Client: The target is a SapC family protein from Colwelliaceae.
Target sequence: MNIIPLSKHEHREYKVTSNTSFMHKRQFCEVNFSELRHAASNFPIFFIKDEATGQFCSVALFGLSADQNLFSHQDRWRAHYLPNASSEFPLYLLETADNSGKLSVFIDVDSQFVSTEEGQSLFELEGMNSEYLEQTLAQLRHNFEDEVATKEFLLVLLEKNLIKPWQVTLHFKDEKTHNIKGLYTIDELAFEQLSNNDIVELHQKDYLVAISAIIIAKEQMLSLVEIYNEQEDNAIIKINTCYK
Starting binder, a nanobody numbered sequentially from its first residue: QVQLVESGGGSVQAGGSLRLSCAASGKTSSIFTVGWFRQAPGKEREGVAALLTYNGRTYYADSVKGRFTVSLDNAKNTVYLQMNSLKPEDTALYYCAAATTFFRGLLNELTYSYWGQGTQVTVSA

Predicted starting complex, target first:
């Protein structure tokens, strides 16, 4: 992995091949506000807290353990929905080293999907952005803007006390257990007890559909277990959930 | 894939210093983030510090900011946690962790795929 700033002078000859195999072994990926109902129809949706900033993001869960993606098999994506984050690869929108908080576009020049030989050119001969690069940069910008919308959504949920820690214990046939920790979800009890004013506010912001989608998507944990048990001899026989 | 081994733990008086080391082996070029976590007796494991390998930027929990410093020696594939001005509440089992993909939760243990066995730090009053 060699992630460096994208430069039209240094990367003039670079090309990118598109392949969903980069999702392989990714246990989860960020999903943003605009895609929540599509993601929820395929995956469990949770929140992850950044302890350094106290900020949350929303994620789709693809696996029950590290480096597991139950939807990526033999270079095929086995779900109906492919998250928007997949269209950014191999580009990254990352903070620069100068602590300014500024973001720049980076590329992994060691990626097997980046070469000078095959794929979509990043730049034209005179150093102008290719159509492919312009589309990819537009997707990066869209995803960044959607991240802002996601932060706003999650701040309202926090203000209304609608986010709570969540964990699950998986019980295997061989009597071993595995705990999934560090996830957060909608506090359904708090959601049921919202005032009329809160419900109207959430409706006016178009947040009620998103909240409901996340609540329902927890049932997709059963889909993950089913897919896991089709592939593994040491089956999961029981799931216990625990709120903080 | 990636193996992590911590060392440098021990006992120290309050106000003292310790330096923890984390030796990485295996596919170390795949490491995007290195983190330090700690677990005090009877408490949940918490993030302490993180370092991004692509730009060297560091992040710290508020409880250790200004006292702890994380650094990386690429030549030795070794990550250090310099712990200064130690307090009794810093007593914990300290873990090194590595992530091979970027996620925003730099101090959230869920984002880390590889873990060491831990090294004990004890700070007496």
């Amino acid at each position: 992995m060699n992630i460096i700033p994208l430069s039209k002078h240094e990367h003039r000859e670079y090309k990118v091949t598109s392949n969903t195999s980069f999702m392989h072994k990714r246990q989860f990926c960020e999903v943003n506000f605009s895609e929540l109902r599509h993601a929820a129809s395929n995956f469990p949706i949770f929140f992850i807290k950044d302890e350094a900033t106290g900020q949350f993001c929303s994620v789709a869960l693809f696996g029950l353990s590290a480096d597991q993606n139950l939807f990526s098999h033999q270079d095929r994506w086995r779900a109906h929905y492919l998250p928007n984050a997949s269209s950014e690869f191999p580009l990254y929108l990352l903070e620069t080293a100068d602590n300014s908080g500024k973001l720049s576009v980076f590329i992994d020049v060691d990626s097997q999907f980046v070469s000078t030989e095959e794929g979509q050119s990043l730049f034209e001969l005179e150093g102008m952005n290719s159509e492919y690069l312009e589309q990819t940069l537009a997707q990066l910008r869209h995803n960044f803007e959607d991240e802002v919308a996601t932060k706003e959504f999650l701040l309202v949920l926090l203000e209304k006390n609608l986010i709570k820690p969540w964990q699950v214990t998986l019980h295997f046939k061989d009597e071993k257990t595995h705990n999934i920790k560090g996830l957060y979800t909608i506090d359904e009890l708090a959601f049921e007890q919202l005032s009329n004013n809160d419900i109207v506010e959430l409706h006016q912001k178009d947040y009620l559909v998103a909240i409901s989608a996340i609540i329902i998507a927890k049932e997709q944990m059963l889909s993950l277990v089913e897919i896991y048990n089709e592939q593994e001899d040491n089956a999961i026989i029981k799931i216990n959930t625990c709120y903080k | 894939q990636v193996q992590l081994v911590e060392s440098g733990g021990g006992s120290v008086q309050a106000g003292g210093s310790l330096r923890l080391s984390c030796a990485a082996s295996g596919k170390t070029s795949s490491i995007f983030t290195v983190g330090w976590f700690r677990q005090a007796p009877g408490k949940e494991r918490e993030g302490v510090a993180a370092l991004l390998t692509y730009n060297g930027r560091t992040y710290y929990a508020d409880s250790v900011k200004g006292r702890f410093t994380v650094s990386l020696d690429n030549a030795k594939n070794t990550v250090y946690l310099q712990m200064n001005s130690l307090k009794p509440e810093d007593t914990a089992l300290y873990y090194c962790a590595a992530a091979t993909t970027f996620f925003r939760g730099l101090l959230n243990e869920l984002t880390y795929s590889y873990w060491g066995q831990g090294t004990q730090v004890t700070v007496s009053a």
Nothing here has been tested at the bench: the structures and every effect on binding come from computer predictions.

Client: The first round puts a replacement in the third CDR loop, Leu106Val. I only have budget for variants that improve binding. Does it qualify?

Consultant: It doesn't; predicted binding goes down. Leu106 makes only marginal contact with the target's Asp50, and the shorter Val106 has no steady contact with the target at all. Elsewhere, the binder's Arg57 loses its hydrogen bond to the target's Asn99. Val is smaller than Leu but just as nonpolar, so the lost reach may matter, though such a slight contact hardly accounts for the drop by itself. The starting design remains the baseline.

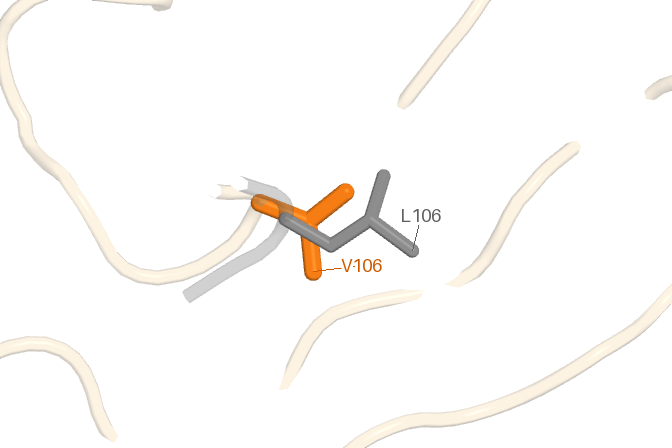
Close-up of Leu106Val, with the old side chain in gray and the new one in orange; no target residue, which would be blue, is close enough to be drawn. Throughout, dashed lines are the polar contacts of just the one model drawn; the text goes by what most predictions agree on, which may be fewer bonds.

Client: Two positions earlier in the same loop is Arg104, and the replacement is Arg104Trp. Tell me whether it leaves the binder binding the target better or worse than the baseline.

Consultant: Worse, and by a large margin in the prediction. In the baseline, Arg104 lies against the target's Glu30 and forms salt bridges with both Glu30 and Glu147. With Trp104 the model finds no placement it can trust, so no new contacts can be read. A likely reason is charge: Trp is large and aromatic but carries no positive charge to offer two acidic residues. The baseline is unchanged.

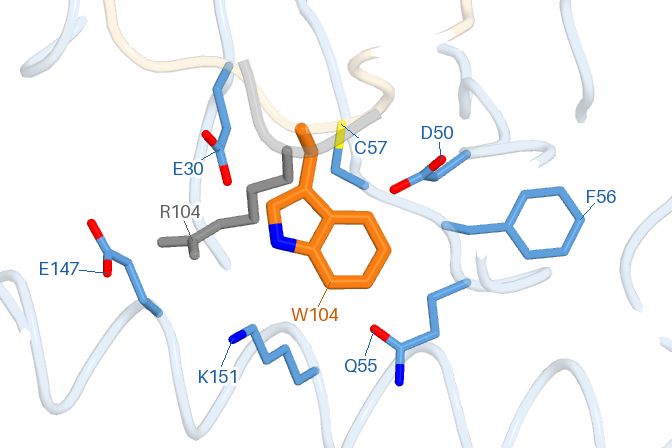
Close-up of Arg104Trp with the target's Glu30, Asp50, Gln55, Phe56, Cys57, Glu147 and Lys151.

Client: Next comes Leu107Phe, again in the third CDR loop and again on the starting design. For this variant, indicate the direction of any change in binding to the target.

Consultant: No directional change is predicted. Leu107 packs against the target's Glu51 and Ala52, in a loop, and Phe107 packs against the same two residues. The one recorded loss is at a distance, where the binder's framework residue Glu44 gives up its salt bridge with the target's Lys181. Both side chains are nonpolar, which probably explains why one can stand in for the other here. With no gain to carry forward, Leu107 stays in the baseline.

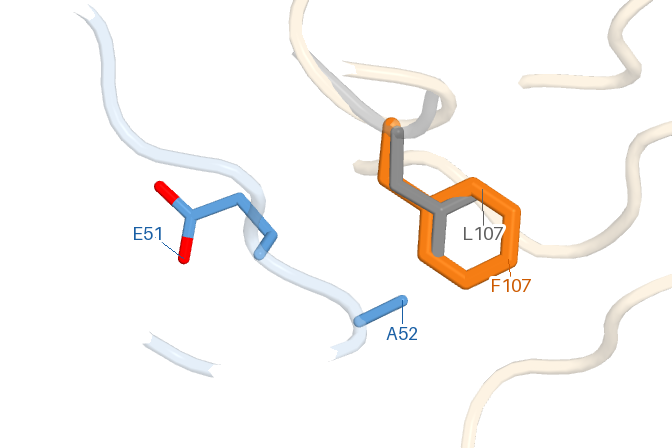
Close-up of Leu107Phe with the target's Glu51 and Ala52.

Client: Further along that loop, the replacement is Leu110Arg. Classify it as affinity-enhancing, affinity-reducing, or neutral toward the target.

Consultant: Affinity-reducing, with a large predicted loss. Leu110 sits among the target's Phe28, Ile48, Gly182 and Leu183, a largely nonpolar setting. Once Arg110 replaces it, the model no longer settles on a reliable arrangement of the complex. The probable problem is a long, positively charged side chain where a nonpolar one had been packing. The baseline keeps Leu110.

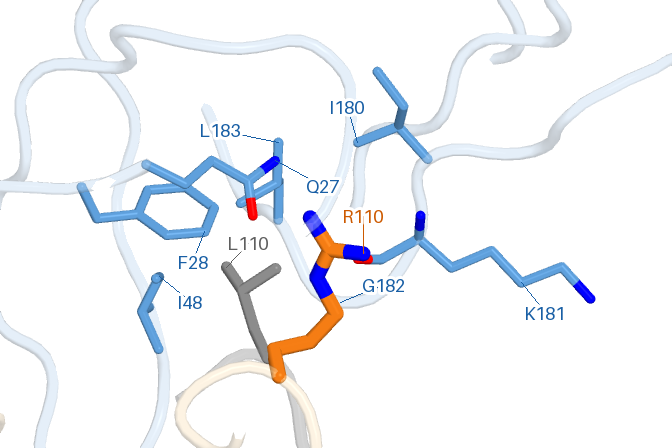
Close-up of Leu110Arg with the target's Gln27, Phe28, Ile48, Ile180, Lys181, Gly182 and Leu183.

Client: Between those two positions is Asn108, and this round's replacement is Asn108Tyr. Does it qualify for a budget that covers only improved binding?

Consultant: It doesn't; binding is predicted to fall far below the baseline. Asn108 does two jobs: it packs on the target's Ile48, and its side chain hydrogen-bonds to the backbone of the target's Gly182. The prediction for Tyr108 is too uncertain to show what replaces them. Tyr can also form hydrogen bonds, so polarity alone is a poor explanation; its much greater bulk is the likelier obstacle. Asn108 remains.

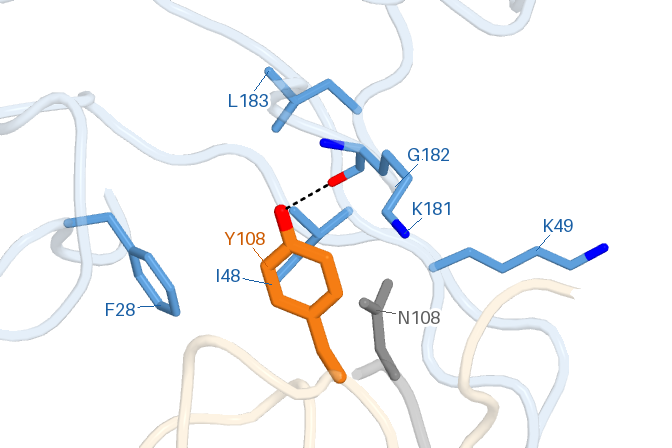
Close-up of Asn108Tyr with the target's Phe28, Ile48, Lys49, Lys181, Gly182 and Leu183.

Client: Near the start of the third CDR loop, Phe102 is exchanged in the replacement Phe102Tyr. Does the binder now bind the target better or worse than the baseline?

Consultant: Better, according to the prediction. Phe102 packs on the target's Leu94. Tyr102 keeps that contact and also packs on the neighbouring strand residue Tyr92. Tyr retains the aromatic ring and adds a polar hydroxyl, which may suit a surface that pairs nonpolar Leu94 with Tyr92. Phe102Tyr is carried forward, so the baseline is now the starting design with Tyr102.

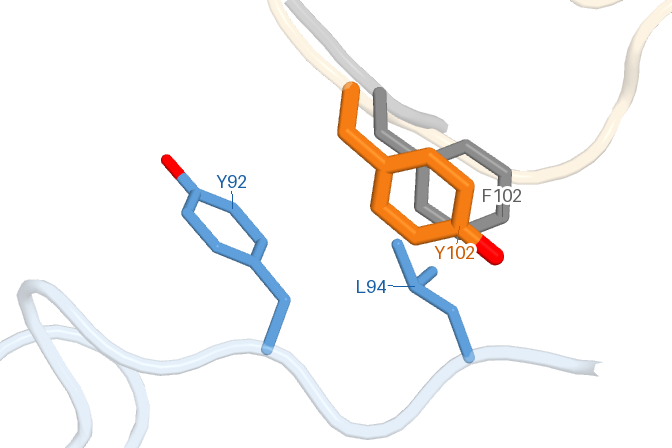
Close-up of Phe102Tyr with the target's Tyr92 and Leu94.

Client: On this new baseline, Arg104Trp is tried again. In which direction, if any, does binding to the target move?

Consultant: Downward: the model again predicts a large deterioration. In the Tyr102 baseline, Arg104 is seen in a salt bridge with the target's Glu30. Trp104 once more leaves the complex without a dependable predicted structure. The change of background doesn't rescue the replacement, which fits the earlier inference that a positive charge is wanted beside these acidic residues. The baseline stays with Arg104.

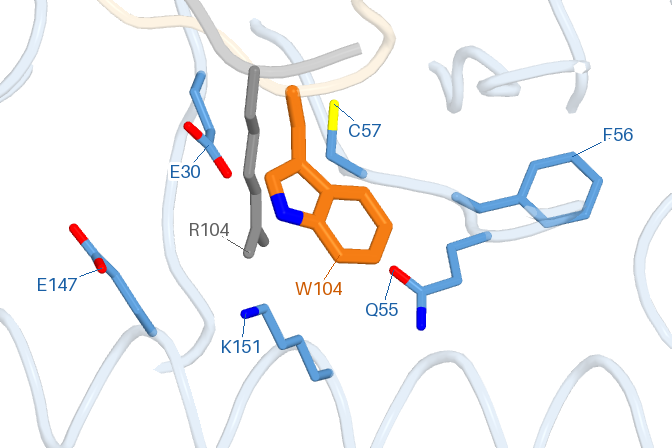
Close-up of Arg104Trp on the Tyr102 baseline with the target's Glu30, Gln55, Phe56, Cys57, Glu147 and Lys151.

Client: Toward the end of the third CDR loop, the replacement is Ser113Ala. Is it affinity-enhancing, affinity-reducing, or neutral?

Consultant: Neutral, as far as the prediction can tell. Ser113 hydrogen-bonds to the target's Asp67, a loop residue. Ala113 has no hydroxyl, so that bond disappears, leaving only faint contact with Asp67 and its neighbour Ala66. The level outcome suggests that this hydrogen bond contributes little to the predicted binding. Ser113 stays in the baseline.

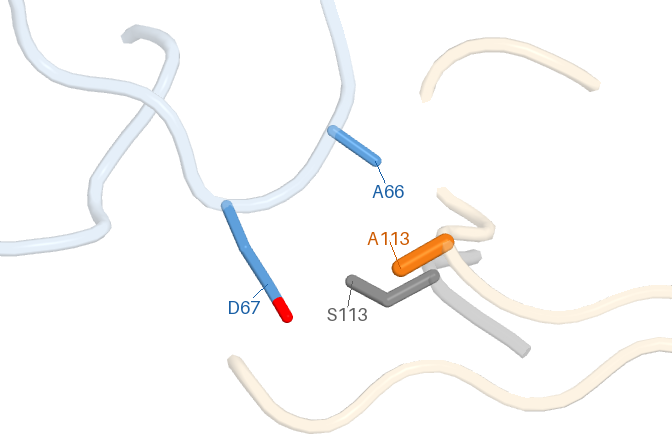
Close-up of Ser113Ala with the target's Ala66 and Asp67.

Client: Moving to the first CDR loop, the replacement is Phe32Asn. I can only pay for improved binding; does this one qualify?

Consultant: It doesn't; predicted binding drops sharply. Phe32 packs on the target's Ile3, a strand residue near the start of the chain. Asn32 packs on Met1 instead, and the contact with Ile3 is gone. Asn is smaller and polar, so it is probably a poor substitute for an aromatic ring against nonpolar Ile3. Phe32 is kept.

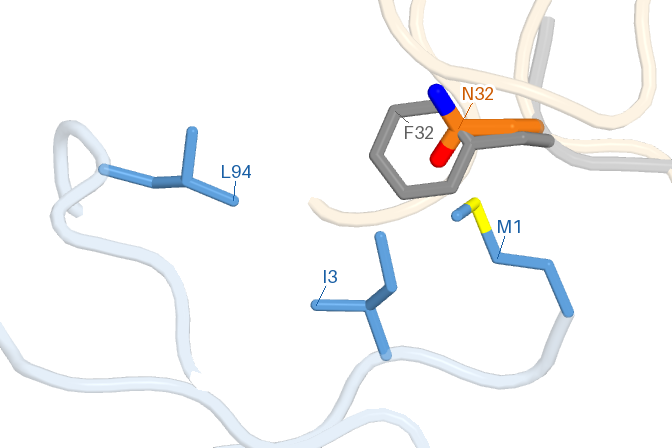
Close-up of Phe32Asn with the target's Met1, Ile3 and Leu94.

Client: In the same loop, this round brings Ser29Thr. Better or worse than the baseline?

Consultant: Neither; predicted binding looks about equal. Ser29 comes only marginally close to the target's Met1, while in the Thr29 model the two residues share a hydrogen bond between their backbones. That bond doesn't involve the replaced side chain, and its appearance brings no predicted gain. Ser and Thr are both small and carry a hydroxyl, so a muted effect is plausible. The baseline keeps Ser29.

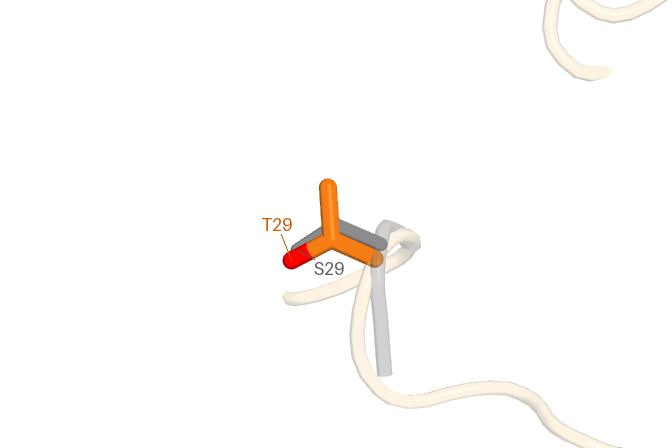
Close-up of Ser29Thr; no target residue is close enough to be drawn.

Client: In the second CDR loop, the replacement is Asn55Phe. Which way does binding go, if it changes at all?

Consultant: Downward, with a severe loss predicted. In the baseline, Asn55 packs on the target's Ala97, a small loop residue. For Phe55, the model gives no structure firm enough to interpret. The likely difficulty is exchanging a compact polar side chain for a bulky nonpolar one at this spot. Asn55 stays.

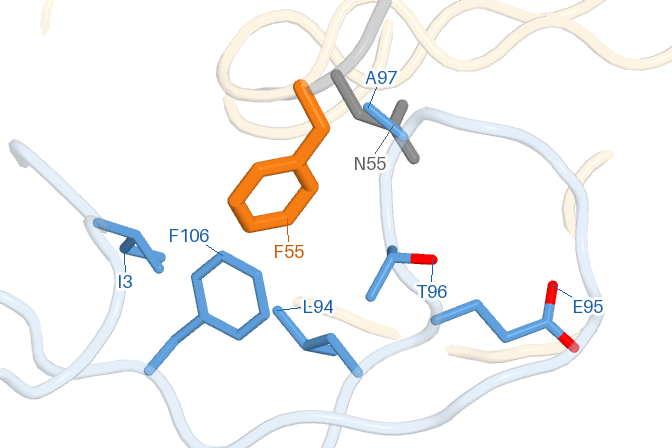
Close-up of Asn55Phe with the target's Ile3, Leu94, Glu95, Thr96, Ala97 and Phe106.

Client: Back in the third CDR loop, Phe103 sits next to Arg104, and the replacement is Phe103Lys. How do you classify it: affinity-enhancing, affinity-reducing, or neutral?

Consultant: Affinity-reducing, in the model's estimate. Phe103 packs against the target's Phe28, Glu30, Ile48, Cys57 and Val59. Lys103 leaves that group and turns up against Glu147, with which it forms a salt bridge. Nearby, the binder's Arg104 gains packing on Cys57, while Leu110 loses its contact with Ile48. The new salt bridge apparently doesn't repay the nonpolar packing given up. The baseline retains Phe103.

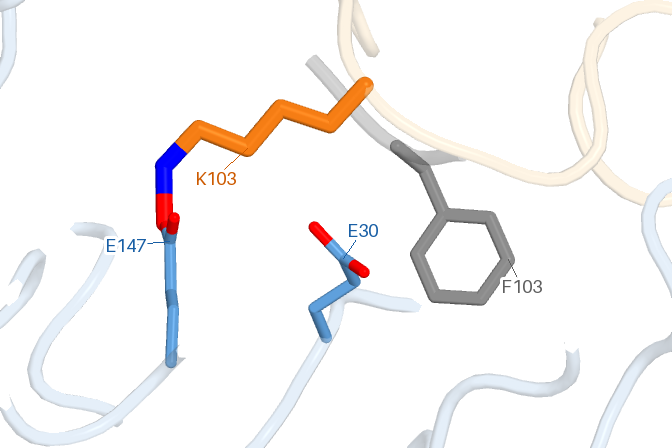
Close-up of Phe103Lys, with the old binder laid onto the new pose and the target's Glu30 and Glu147 drawn.

Client: Still in that loop, the replacement is Gly105Val. Does it improve binding enough to earn a place in the budget?

Consultant: It qualifies; binding is predicted to go up. Gly105 makes only fleeting contact with the target's Asp50, whereas Val105 packs on both Ile48 and Asp50. Several binder neighbours shift too: Phe32 gains packing on Tyr92, Tyr54 gains packing on Ile3, and Leu107 gains a backbone-to-backbone hydrogen bond with Glu51. Phe103 loses its contact with Glu30. Val supplies a nonpolar side chain where Gly has none, a plausible source of the gain. The baseline now carries Tyr102 and Val105.

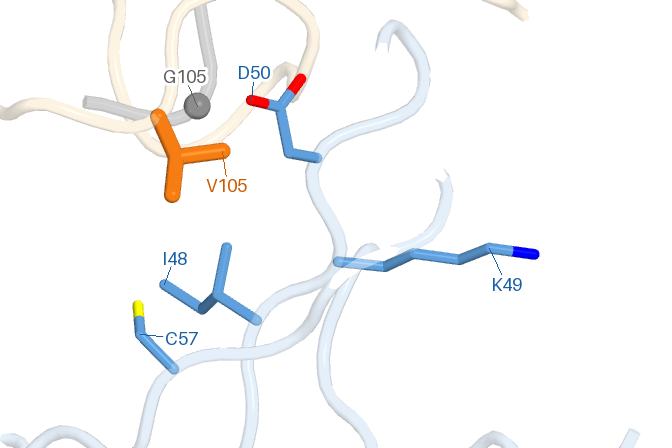
Close-up of Gly105Val with the target's Ile48, Lys49, Asp50 and Cys57.

Client: On that baseline, the first CDR loop receives Thr33Ala. Does it leave the binder better or worse at binding the target?

Consultant: Better, by prediction. The contacts don't explain why. Neither Thr33 nor Ala33 has a steady contact with the target, and the changes seen elsewhere are losses: the binder's Phe32 no longer packs on Tyr92, and its Tyr114 no longer hydrogen-bonds to Asp67. An effect within the binder itself is possible, but nothing here shows one. Thr33Ala is carried forward, giving a baseline with Ala33, Tyr102 and Val105.

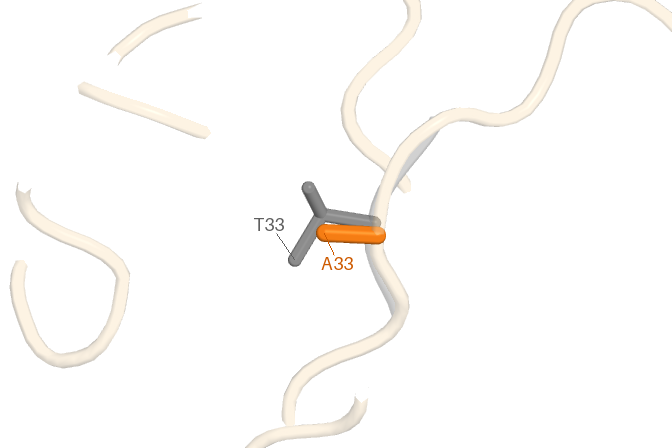
Close-up of Thr33Ala; no target residue is close enough to be drawn.

Client: Arg104 comes up again, this time as Arg104Lys. What direction does binding to the target take?

Consultant: No directional change is expected from the prediction. Arg104 packs on the target's Glu30 and Glu147 and forms salt bridges with both. Lys104 preserves both salt bridges and packs on Glu30 and Cys57. The shared positive charge is the probable reason the two perform alike, in contrast to the uncharged Trp. As there is no gain, Arg104 stays in the baseline.

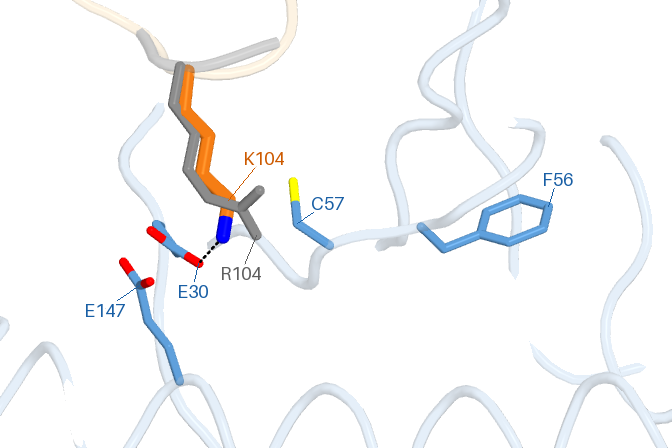
Close-up of Arg104Lys with the target's Glu30, Phe56, Cys57 and Glu147.

Client: The next replacement falls on a residue introduced earlier: Tyr102Leu. Affinity-enhancing, affinity-reducing, or neutral?

Consultant: Affinity-reducing, the prediction says. Leu102 still packs on the target's Tyr92 and Leu94, just as Tyr102 does, so the same neighbours don't guarantee the same result. Elsewhere, the binder's Tyr114 gains a hydrogen bond to Asp67, while the backbone of Gly47 loses one to Glu51. Leu lacks the hydroxyl of Tyr, as Phe did, so that polar group may be part of what helps here. Tyr102 stays.

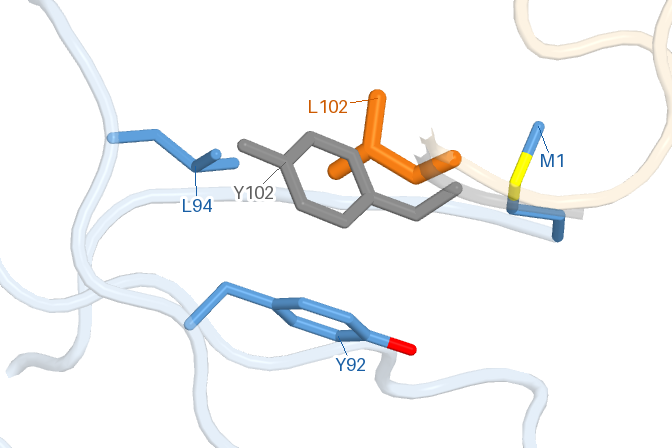
Close-up of Tyr102Leu with the target's Met1, Tyr92 and Leu94.

Client: In the second CDR loop, the replacement is Tyr54Trp. Does it qualify as an improvement in binding?

Consultant: It doesn't; predicted binding is flat. Tyr54 packs on the target's Leu94 and Phe106, and its side chain hydrogen-bonds to the backbone of Glu95. Trp54 keeps the packing and adds Ile3, but that hydrogen bond is lost. The adjacent Asn55 also loses its own bond to the Glu95 backbone and its packing on Ala97. The broad aromatic surface of Trp may offset those losses. The baseline keeps Tyr54.

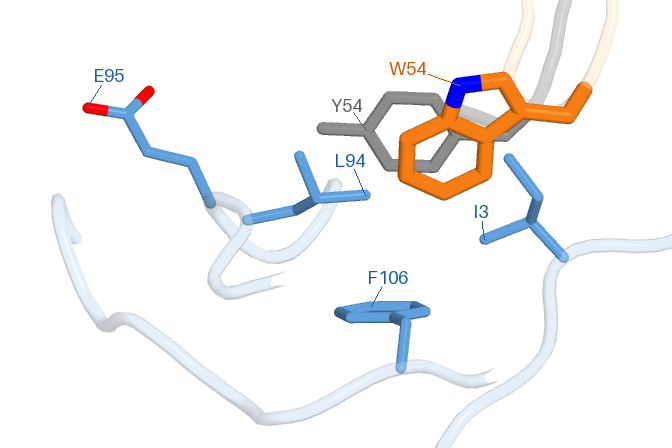
Close-up of Tyr54Trp with the target's Ile3, Leu94, Glu95 and Phe106.

Client: Which design stands as the overall best?

Consultant: The one reached with Thr33Ala. It differs from the starting design by Thr33Ala, Phe102Tyr and Gly105Val, and it is predicted to bind far better than that design.
Best binder sequence: QVQLVESGGGSVQAGGSLRLSCAASGKTSSIFAVGWFRQAPGKEREGVAALLTYNGRTYYADSVKGRFTVSLDNAKNTVYLQMNSLKPEDTALYYCAAATTYFRVLLNELTYSYWGQGTQVTVSA

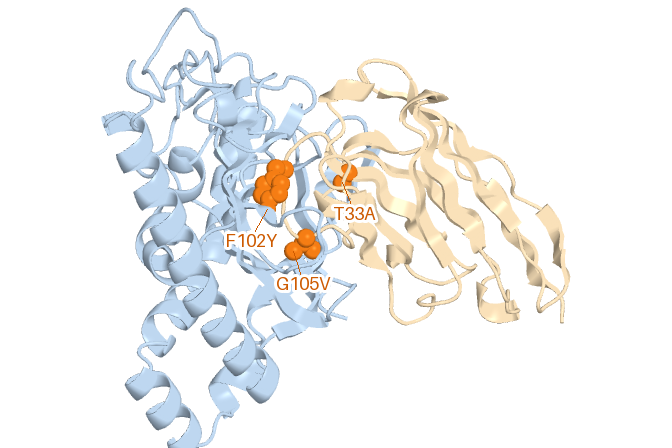
The whole final complex, with the target in pale blue, the binder in pale orange, and the side chains that differ from the start shown as orange spheres.

Client: What does this target want from a binder?

Consultant: The predictions favor a third CDR loop that combines nonpolar packing with one well-placed positive charge. Position 104 should be Arg or Lys, facing the target's Glu30 and Glu147; Trp is strongly disfavored on both backgrounds tried. On either side of it, Phe103 and Leu110 serve the nonpolar area around Phe28 and Ile48, where the charged replacements Lys103 and Arg110 both lose predicted binding. Val105 adds packing beside Ile48 and Asp50.

At position 102, Tyr is favored over both Phe and Leu against Tyr92 and Leu94. Position 107 accepts Leu or Phe against Glu51 and Ala52. Asn108 and Asn55 look best left compact and polar, since the one large aromatic tried at each, Tyr108 and Phe55, is heavily penalized. Leu106 is preferred to Val, though its contacts say little about why.

In the other loops, Phe32 should remain aromatic and nonpolar near Met1 and Ile3 rather than become Asn. Position 54 tolerates Tyr or Trp against Leu94 and Phe106. Positions 29 and 113 appear forgiving of the small changes tried. Ala33 is favored over Thr without a visible contact to credit, so it is an observation to reuse cautiously, not a rule. The broader caution is that a new salt bridge or hydrogen bond doesn't ensure stronger predicted binding: Lys103 gains a salt bridge and still falls behind, while Ser113 can lose its bond to Asp67 at no clear cost.